# Substitutions in a minibinder against a Streptomyces DUF234 protein

The target is a DUF234 domain-containing protein from Streptomyces.

Target sequence: MAGGDRTSGGIASAVGRKATDISLPLSVLKNCGLLTVEPDAFRANRTTYHVAEPLITFHHAVVRPETALLSRRRGAARMWEHSRATFLSKVVGPHFERLCREWVEWHADPATFGGMPIQVASGTVADPVNRTALEADVVVHGAIGQDQGILLSVGEAKWHKVMNLGHLQRLRRILELLEARGVDTRHARPACYSGAGFDAELRAAESRGEVVLVDLQRLYHGS

Starting binder, 64 residues: MTEKERKQKELAEIRRDGKIFFNNIYRGLKAEGSSEETLADVEDIAQGMFSLLSMIEAQVAAMN

Predicted complex (target, then binder):
């Protein structure tokens, strides 16, 4: 179930069924708490499906089976490397991104973004030069005075990584791509959210007003 | 059983099984002669998991 399978066809394949055999509507899966549906921040009429409870998925897919096997085998290092990678990528990452979006929506001081957050989501923009797409984990739209629908921020969230100028450069690339598509980016602030902190060069960029940095203390204390 | 009680029971099972899992991993790595850096990494990741569990437990406890 967990992974990168965000379409109904991908979900059916992840659970071992053909797409045409998934007769229960996605609304039933959503109502059972297995999926969440989110609109894309940049792509009109696009939605994505996410595993609703990545930690529960990890528990059933990794923790319970591996616990049963650990008492009977050697090779703990190999088991750890696999389990670590899966936990960080499939559990921690998605949960942290969600916590950051919730913080922006409900807890952040509006001065952080220069406006009042109204809509917070993830978003994807095409990068045709590099034949890929870039995702921003925390995209903030909101209000400045009476002006509505303003792009206030694009952000990236990393739980286990000390963030650096490369992450800021990626966010600037996202803003360039959006501007090329006619999005008003004049008020947009790049933002980095980290559970592990920021290196000295990125902190210097913050002191110059080039990036918003949000660490765990800010996330827990609401400012 | 209410939705809240069901989720609380499931989170408790995850916490119990998670403690066993990380204890077994740590002891296995130590017995295999893994570095102190690797052992510290296990502890850091386990602490992260239990911190996330605590946040989710608080969200569930706040349900009506």
């Amino acid at each position: 179930m967990a992974g990168g399978d965000r379409t109904s066809g991908g979900i059916a394949s992840a659970v071992g069924r053909k797409a045409t055999d998934i007769s229960l509507p996605l609304s039933v899966l959503k109502n059972c708490g297995l999926l969440t549906v989110e609109p894309d921040a940049f792509r009109a009429n696009r939605t994505t499906y996410h595993v609703a409870e990545p930690l529960i998925t990890f528990h059933h897919a990794v923790v319970r089976p591996e616990t049963a096997l650990l008492s009977r085998r050697r090779g703990a290092a190999r088991m750890w490397e696999h389990s670590r990678a899966t936990f960080l990528s499939k559990v921690v990452g998605p949960h942290f991104e969600r916590l950051c979006r919730e913080w922006v929506e409900w807890h952040a001081d509006p001065a952080t973004f220069g406006g009042m957050p109204i809509q917070v989501a993830s978003g994807t923009v095409a990068d045709p030069v590099n034949r890929t797409a870039l995702e921003a984990d925390v995209v903030v739209h909101g209000a400045i005075g009476q002006d509505q629908g303003i792009l206030l921020s694009v952000g990236e969230a990393k739980w286990h990584k000390v963030m650096n100028l490369g992450h800021l450069q990626r966010l600037r690339r996202i803003l360039e791509l959006l501007e090329a598509r006619g999005v008003d980016t004049r008020h947009a602030r790049p933002a980095c959210y980290s559970g592990a902190g920021f290196d000295a060069e990125l902190r210097a960029a913050e002191s110059r007003g080039e990036v918003v940095l949000v660490d765990l203390q800010r996330l827990y204390h609401g400012s | 059983m209410t939705e809240k009680e069901r989720k609380q029971k499931e989170l408790a099972e995850i916490r119990r099984d998670g403690k066993i899992f990380f204890n077994n991993i740590y002891r296995g790595l130590k017995a295999e002669g893994s570095s102190e850096e690797t052992l510290a990494d296990v502890e850091d990741i386990a602490q992260g998991m239990f911190s996330l569990l605590s946040m989710i437990e608080a969200q569930v406890a706040a349900m009506n």

Every structure and every change in binding described here is a computed estimate, not a measurement.

## The two binder helices

Trial 1. In this model, D41W/Q59R appears to leave the binder worse at binding the target. Both substitutions lie in helix 2, where an acid becomes a bulky aromatic and a neutral amide becomes a cation. Neither the start nor the variant docks reliably, so contacts cannot explain the result. The start remains the incumbent, the best design so far.

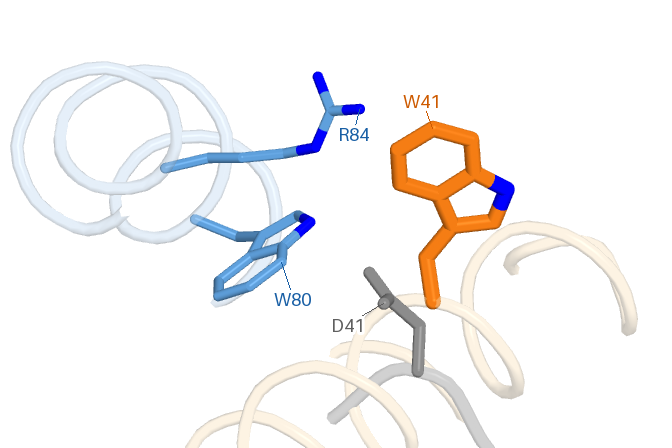
D41W near target W80 and R84, with the old side chain in gray, the new one in orange and target residues in blue. Dashes in these pictures mark polar contacts in a single prediction; the text follows the consensus of the predictions, so the two can differ.

Trial 2. The predicted outcome of I25T is a loss of binding. Threonine puts a smaller, more polar side chain on helix 1, which may remove useful hydrophobic surface, although neither design is placed well enough to show it. I25 stays.

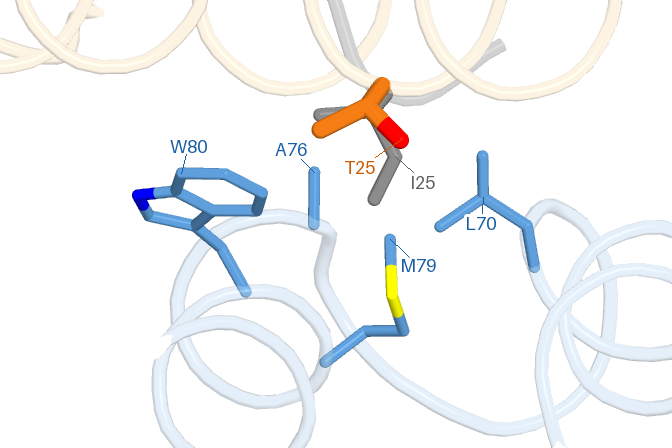
I25T with target L70, A76, M79 and W80.

Trial 3. Following M49Y, the binder is expected to bind more tightly than the incumbent. The complex now takes a well-defined arrangement, with binder Y49 on helix 2 lying against target L55, F58 and F87. A rigid aromatic ring plausibly fills this hydrophobic patch better than flexible methionine. M49Y is carried forward.

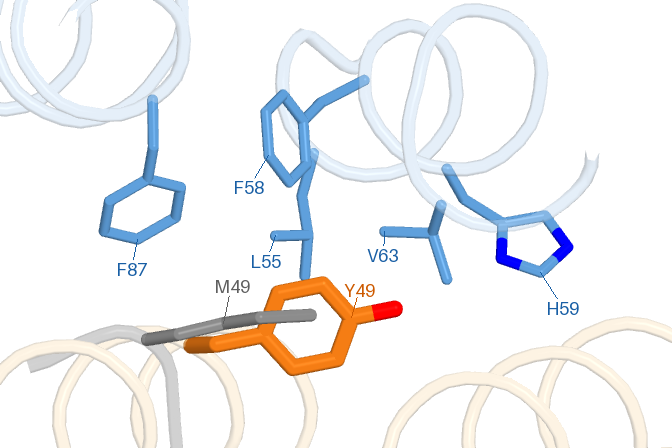
M49Y with target L55, F58, H59, V63 and F87.

## The surface around target W80 and its flanks

Trial 4. With V42Y in place, the target is predicted to be engaged far worse than by the incumbent. Binder V42, on helix 2, rests against target W80, while the variant has no dependable placement. The likely reason is that a space suited to compact valine cannot take a tyrosine ring. V42 is kept.

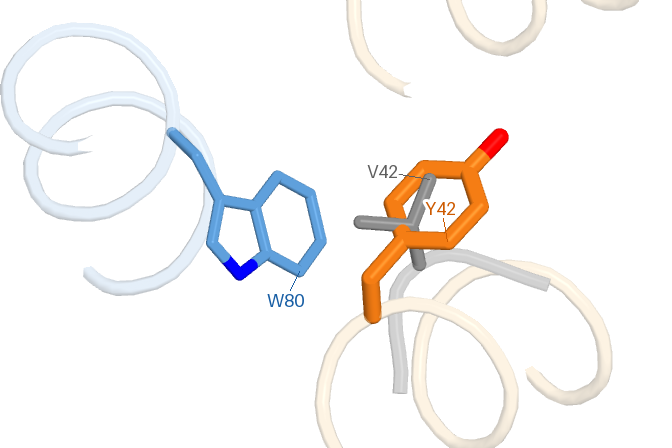
V42Y beside target W80.

Trial 5. L52G is annotated as affinity-reducing in the prediction. In the incumbent, L52 on helix 2 leans on target H95; with glycine, the docking becomes uncertain. Glycine removes the packing side chain and also makes a helix more flexible, and either could account for the loss. L52 is kept.

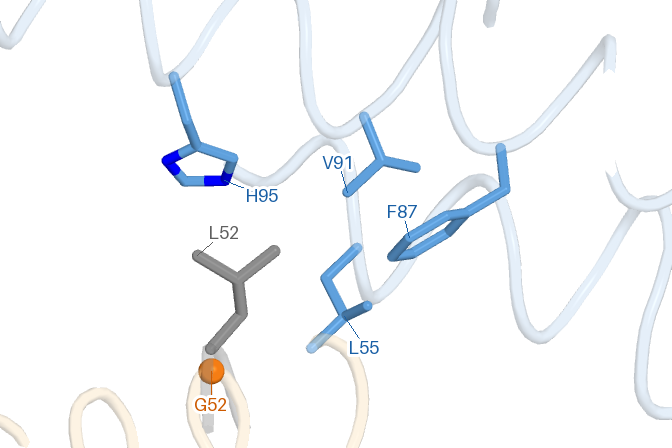
L52G overlaid on the earlier complex, with target L55, F87, V91 and H95.

Trial 6. The I25W variant's affinity is estimated to be far lower than the incumbent's. Binder I25 nestles among target L70, M79 and W80, and the tryptophan variant finds no clear binding mode. Since threonine also fared worse, this helix 1 position seems to need a hydrophobic side chain of moderate size.

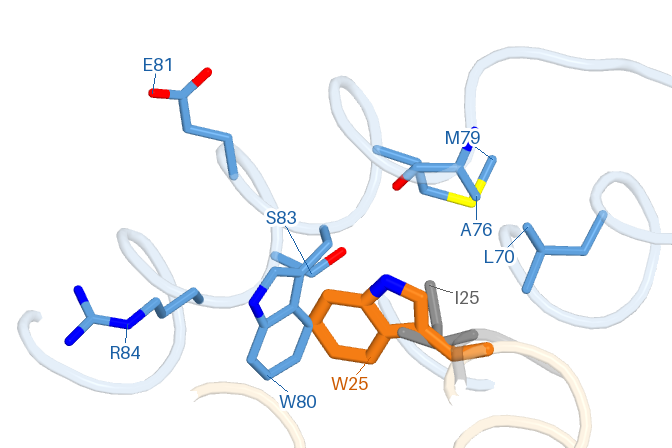
I25W overlaid on the earlier complex, with target residues including L70, M79 and W80.

Trial 7. In this model, L29P/D41Y appears to leave the binder far worse at binding. The incumbent's L29, on helix 1, touches target A76, A77 and W80, while its D41 forms a salt bridge with target R84. The variant cannot be placed reliably. Proline may distort the helix and tyrosine cannot supply the negative charge, but their effects are not separated.

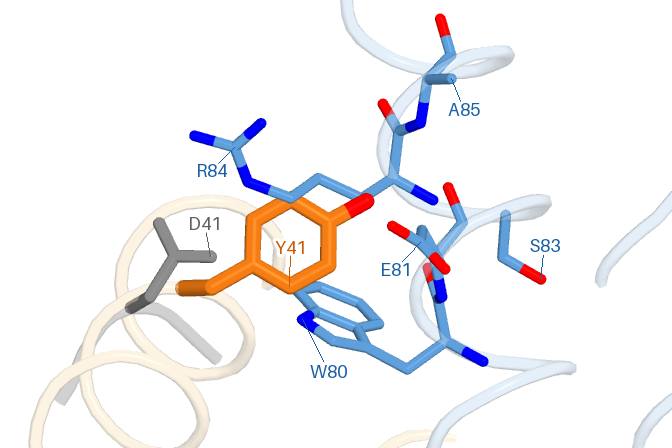
D41Y overlaid on the earlier complex, with target residues including W80, E81 and R84.

Trial 8. The computed outcome of I14T/I45S is a loss of binding. Binder I14 on helix 1 meets target I56 and H59, and binder I45 on helix 2 sits among target W80, R84, F87 and L88. The variant's position is unresolved. Both replacements are smaller and carry a hydroxyl, so poorer hydrophobic packing at either site is a reasonable inference. Both isoleucines stay.

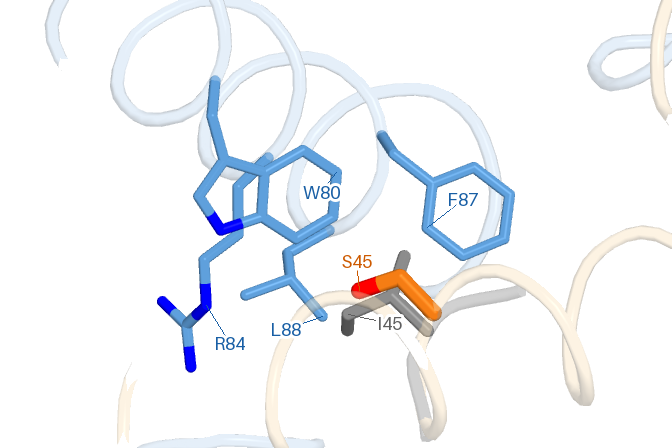
I45S overlaid on the earlier complex, with target W80, R84, F87 and L88.

Trial 9. Following E32D/D41P, the binder is expected to bind far less tightly. The incumbent's E32 reaches from helix 1 to hydrogen-bond with the backbone of target G75, A76 and A77, where a loop enters a helix. Such sites suit a carboxylate because their backbone amides are exposed. The variant has no settled arrangement: aspartate may be too short, while proline removes the charge paired with target R84 and may disrupt helix 2. Neither can be blamed alone.

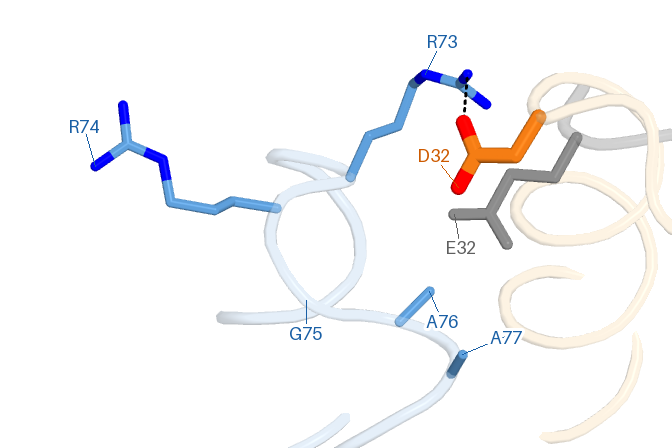
E32D with target R73, R74, G75, A76 and A77.

Trial 10. With G18V in place, modelled engagement of the target is far worse than the incumbent's. Binder G18, on helix 1, only grazes target V63, yet valine leaves the docking in doubt. Glycine may let the helix approach closely where a branched side chain has no room, so even a faint contact can mark a restrictive position.

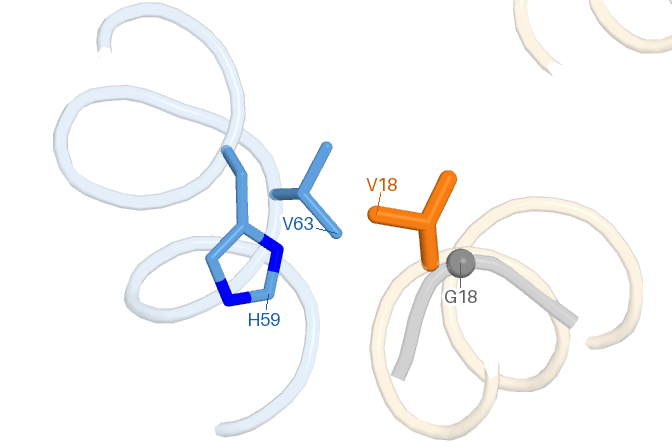
G18V overlaid on the earlier complex, with target H59 and V63.

Trial 11. L29W is annotated as strongly affinity-reducing in the prediction. Leucine fits against target A76, A77 and W80, whereas the variant yields no trustworthy complex. Tryptophan is also hydrophobic, so excess bulk is the likelier problem. The incumbent still carries M49Y alone.

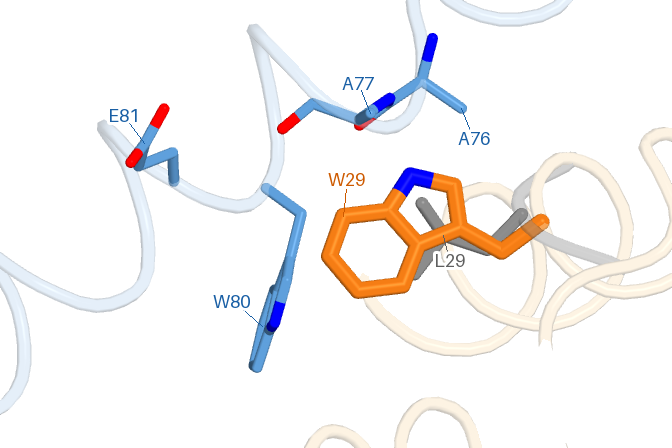
L29W overlaid on the earlier complex, with target A76, A77, W80 and E81.

## Around target F87 and H59

Trial 12. The D44R/G48I variant's affinity is estimated to be higher than the incumbent's. On helix 2, G48 only brushes target F87, while I48 packs against the ring. Position 44 makes no lasting contact with either side chain. The binder shifts, bringing its M55 onto target L29, while its F21 and N24 leave target L70 and its E32 loses the hydrogen bond to target G75.

Added hydrophobic packing and a stiffer helix are plausible benefits of isoleucine, but the charge reversal at position 44 could also contribute. Both substitutions are carried forward.

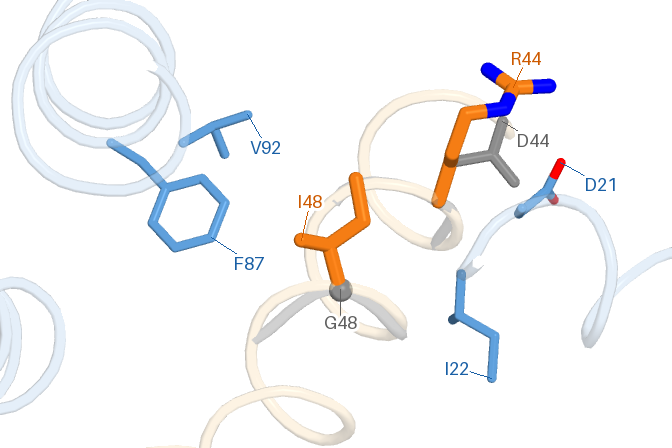
G48I and D44R, with the old binder overlaid on the new complex and target D21, I22, F87 and V92 drawn.

Trial 13. In this model, I48A/Y49A appears to leave the binder far worse at binding. Both original side chains contact target F87, and binder Y49 also reaches target L55 and F58. With alanines, no reliable placement remains. Methyl groups presumably cannot cover this patch, although the trial does not show which truncation costs more. I48 and Y49 stay.

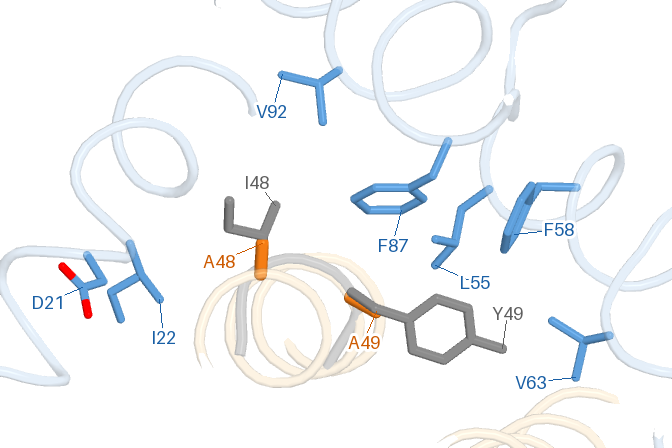
I48A and Y49A overlaid on the earlier complex, with target residues including L55, F58 and F87.

Trial 14. The predicted outcome of D17E is a gain in binding. Binder D17, on helix 1, makes a backbone hydrogen bond to target T67. E17 instead hydrogen-bonds to target H59 and forms a salt bridge with target R64, suggesting that the extra methylene brings the same charge within reach of these partners.

The binder also shifts: its F21 gains packing with target T67 and L70, its Y49 gains a hydrogen bond to target H59, and its I25 loses touch with target M79. D17E joins the incumbent.

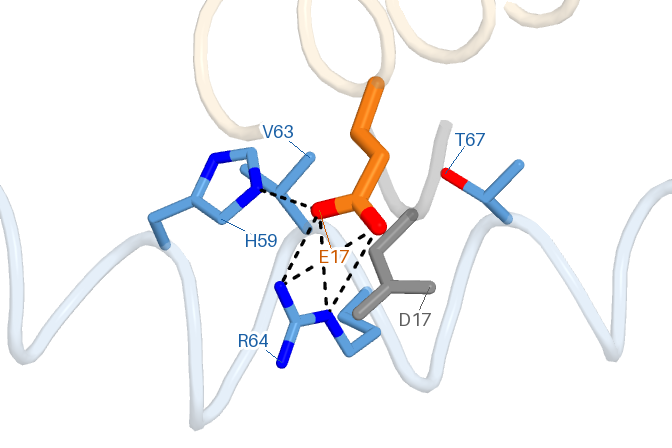
D17E with target H59, V63, R64 and T67.

## Helix 2 and the patch around target V51

Trial 15. Following I48A/M55Y, the binder is expected to bind less tightly. The incumbent's I48 touches target F87 and W159, but alanine retains only F87. Further along helix 2, M55 lies against target L29 and T48, whereas tyrosine finds no stable partner.

As the binder moves, its I45 loses target L88, its L52 trades target V51 for L55, and its I56 trades target A52 for E53 and I56. Lost packing at either substituted site could explain the decline, and neither change is kept.

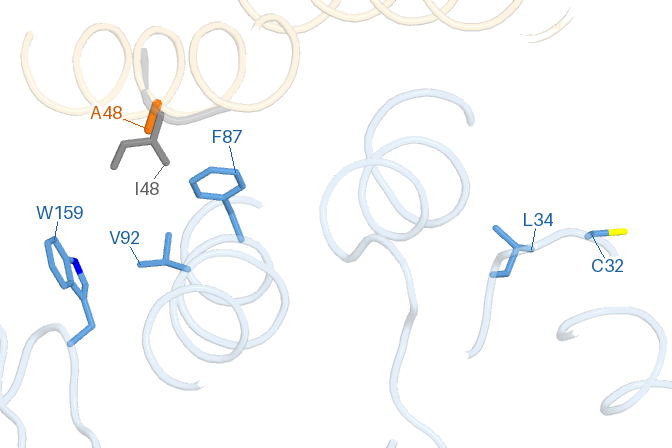
I48A with target C32, L34, F87, V92 and W159.

Trial 16. With E43I in place, the target is predicted to be engaged worse than by the incumbent. Neither side chain at this helix 2 position holds a persistent target contact, so direct contacts do not explain the result. The binder does shift, moving its L52 from target V51 to L55 and its I56 from target A52 to target I56. The effect may be indirect, and E43 stays.

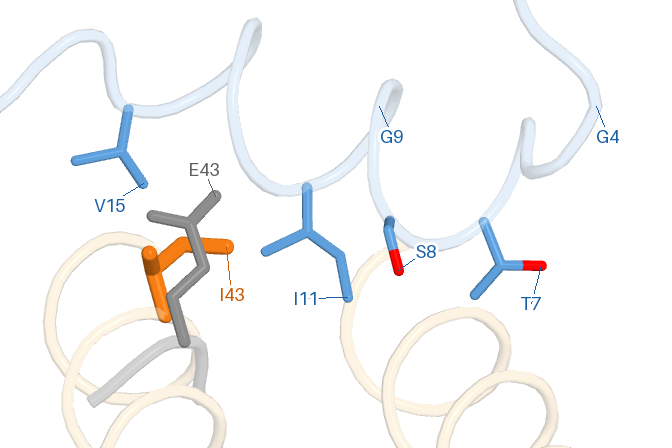
E43I with target G4, T7, S8, G9, I11 and V15.

Trial 17. I14M/I56L is annotated as affinity-reducing in the prediction. Binder M14 keeps the contacts with target I56 and H59. On helix 2, however, binder I56 spans target V51, A52 and L55, while leucine retains only A52.

Elsewhere, binder E10 gains a hydrogen bond to target H60 and a salt bridge with target R64, binder E17 adds packing against that arginine, and binder F21 loses target T67. The additions apparently do not offset the losses, and neither substitution is kept.

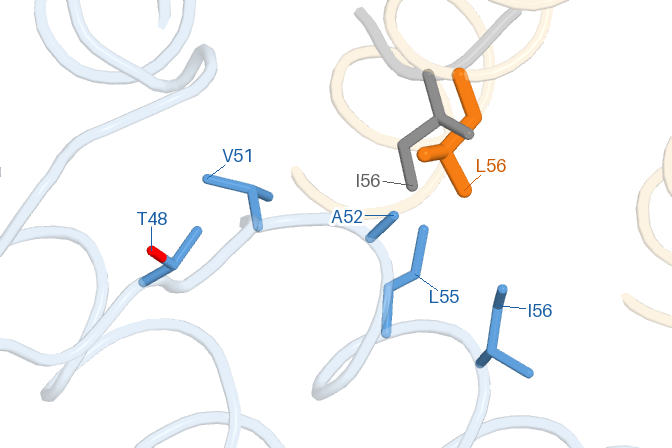
I56L with target T48, V51, A52, L55 and I56.

Trial 18. The I56L variant's affinity is estimated to be lower than the incumbent's, so this substitution is unfavorable even without I14M. The binder shifts, and its L56 contacts target E53, L55 and I56 instead of V51, A52 and L55. Binder L52 also moves from target V51 to L55. Position 56 loses target V51 in both leucine variants, suggesting that isoleucine's branch near the backbone fits this patch better.

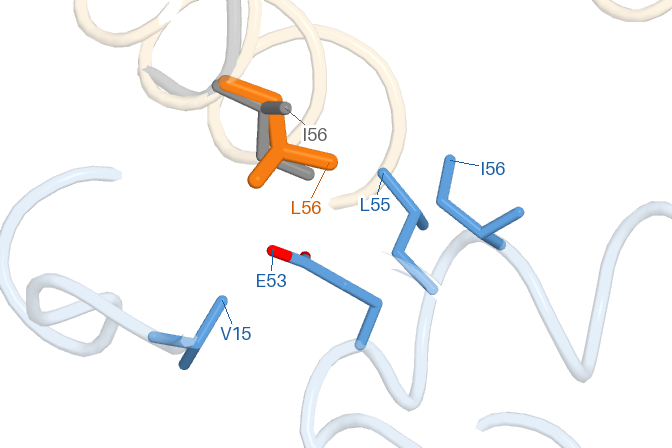
I56L, with the old binder overlaid on the new complex and target V15, E53, L55 and I56 drawn.

## The interface as a whole

The best design is the trial 14 variant, carrying D17E/D44R/G48I/M49Y. It is predicted to bind far better than the start, with a well-defined interface.

Final sequence: MTEKERKQKELAEIRREGKIFFNNIYRGLKAEGSSEETLADVERIAQIYFSLLSMIEAQVAAMN

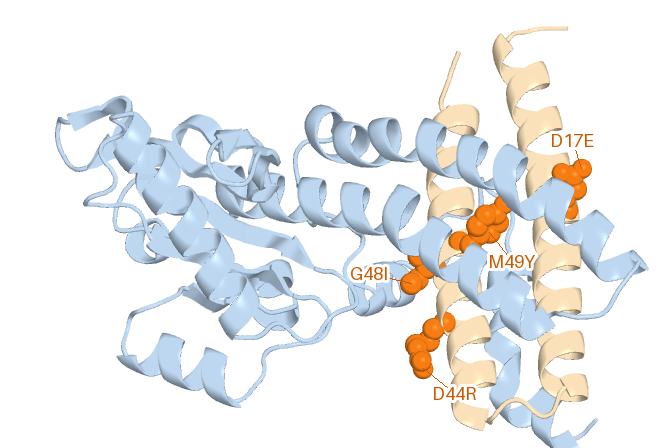
The final complex, with the target in pale blue, the binder in pale orange and side chains that differ from the start as orange spheres.

The predictions favor a closely fitted hydrophobic face spread over both binder helices. At its center, a tyrosine at position 49 covers target L55, F58 and F87 and hydrogen-bonds to target H59, while isoleucines at 45 and 48 also meet target F87. Around target W80, they favor modest aliphatic side chains at binder positions 25, 29 and 42. Binder L52, M55 and I56 extend the packing toward target V51 and its surroundings, with isoleucine preferred over leucine at 56, and binder I14 covers target I56 and H59.

The favored polar contacts come from acids with suitable reach: binder E17 to target H59 and R64, binder E32 to the target backbone at G75 through A77, and binder D41 to target R84. The support for E32 and D41 comes from modelled contacts and paired substitutions only.

The predictions argue against large aromatics at binder positions 25, 29 and 42, valine in place of G18, prolines within the helices, and small or polar replacements for the packing residues. They also favor keeping binder E43, even though it has no steady partner on the target.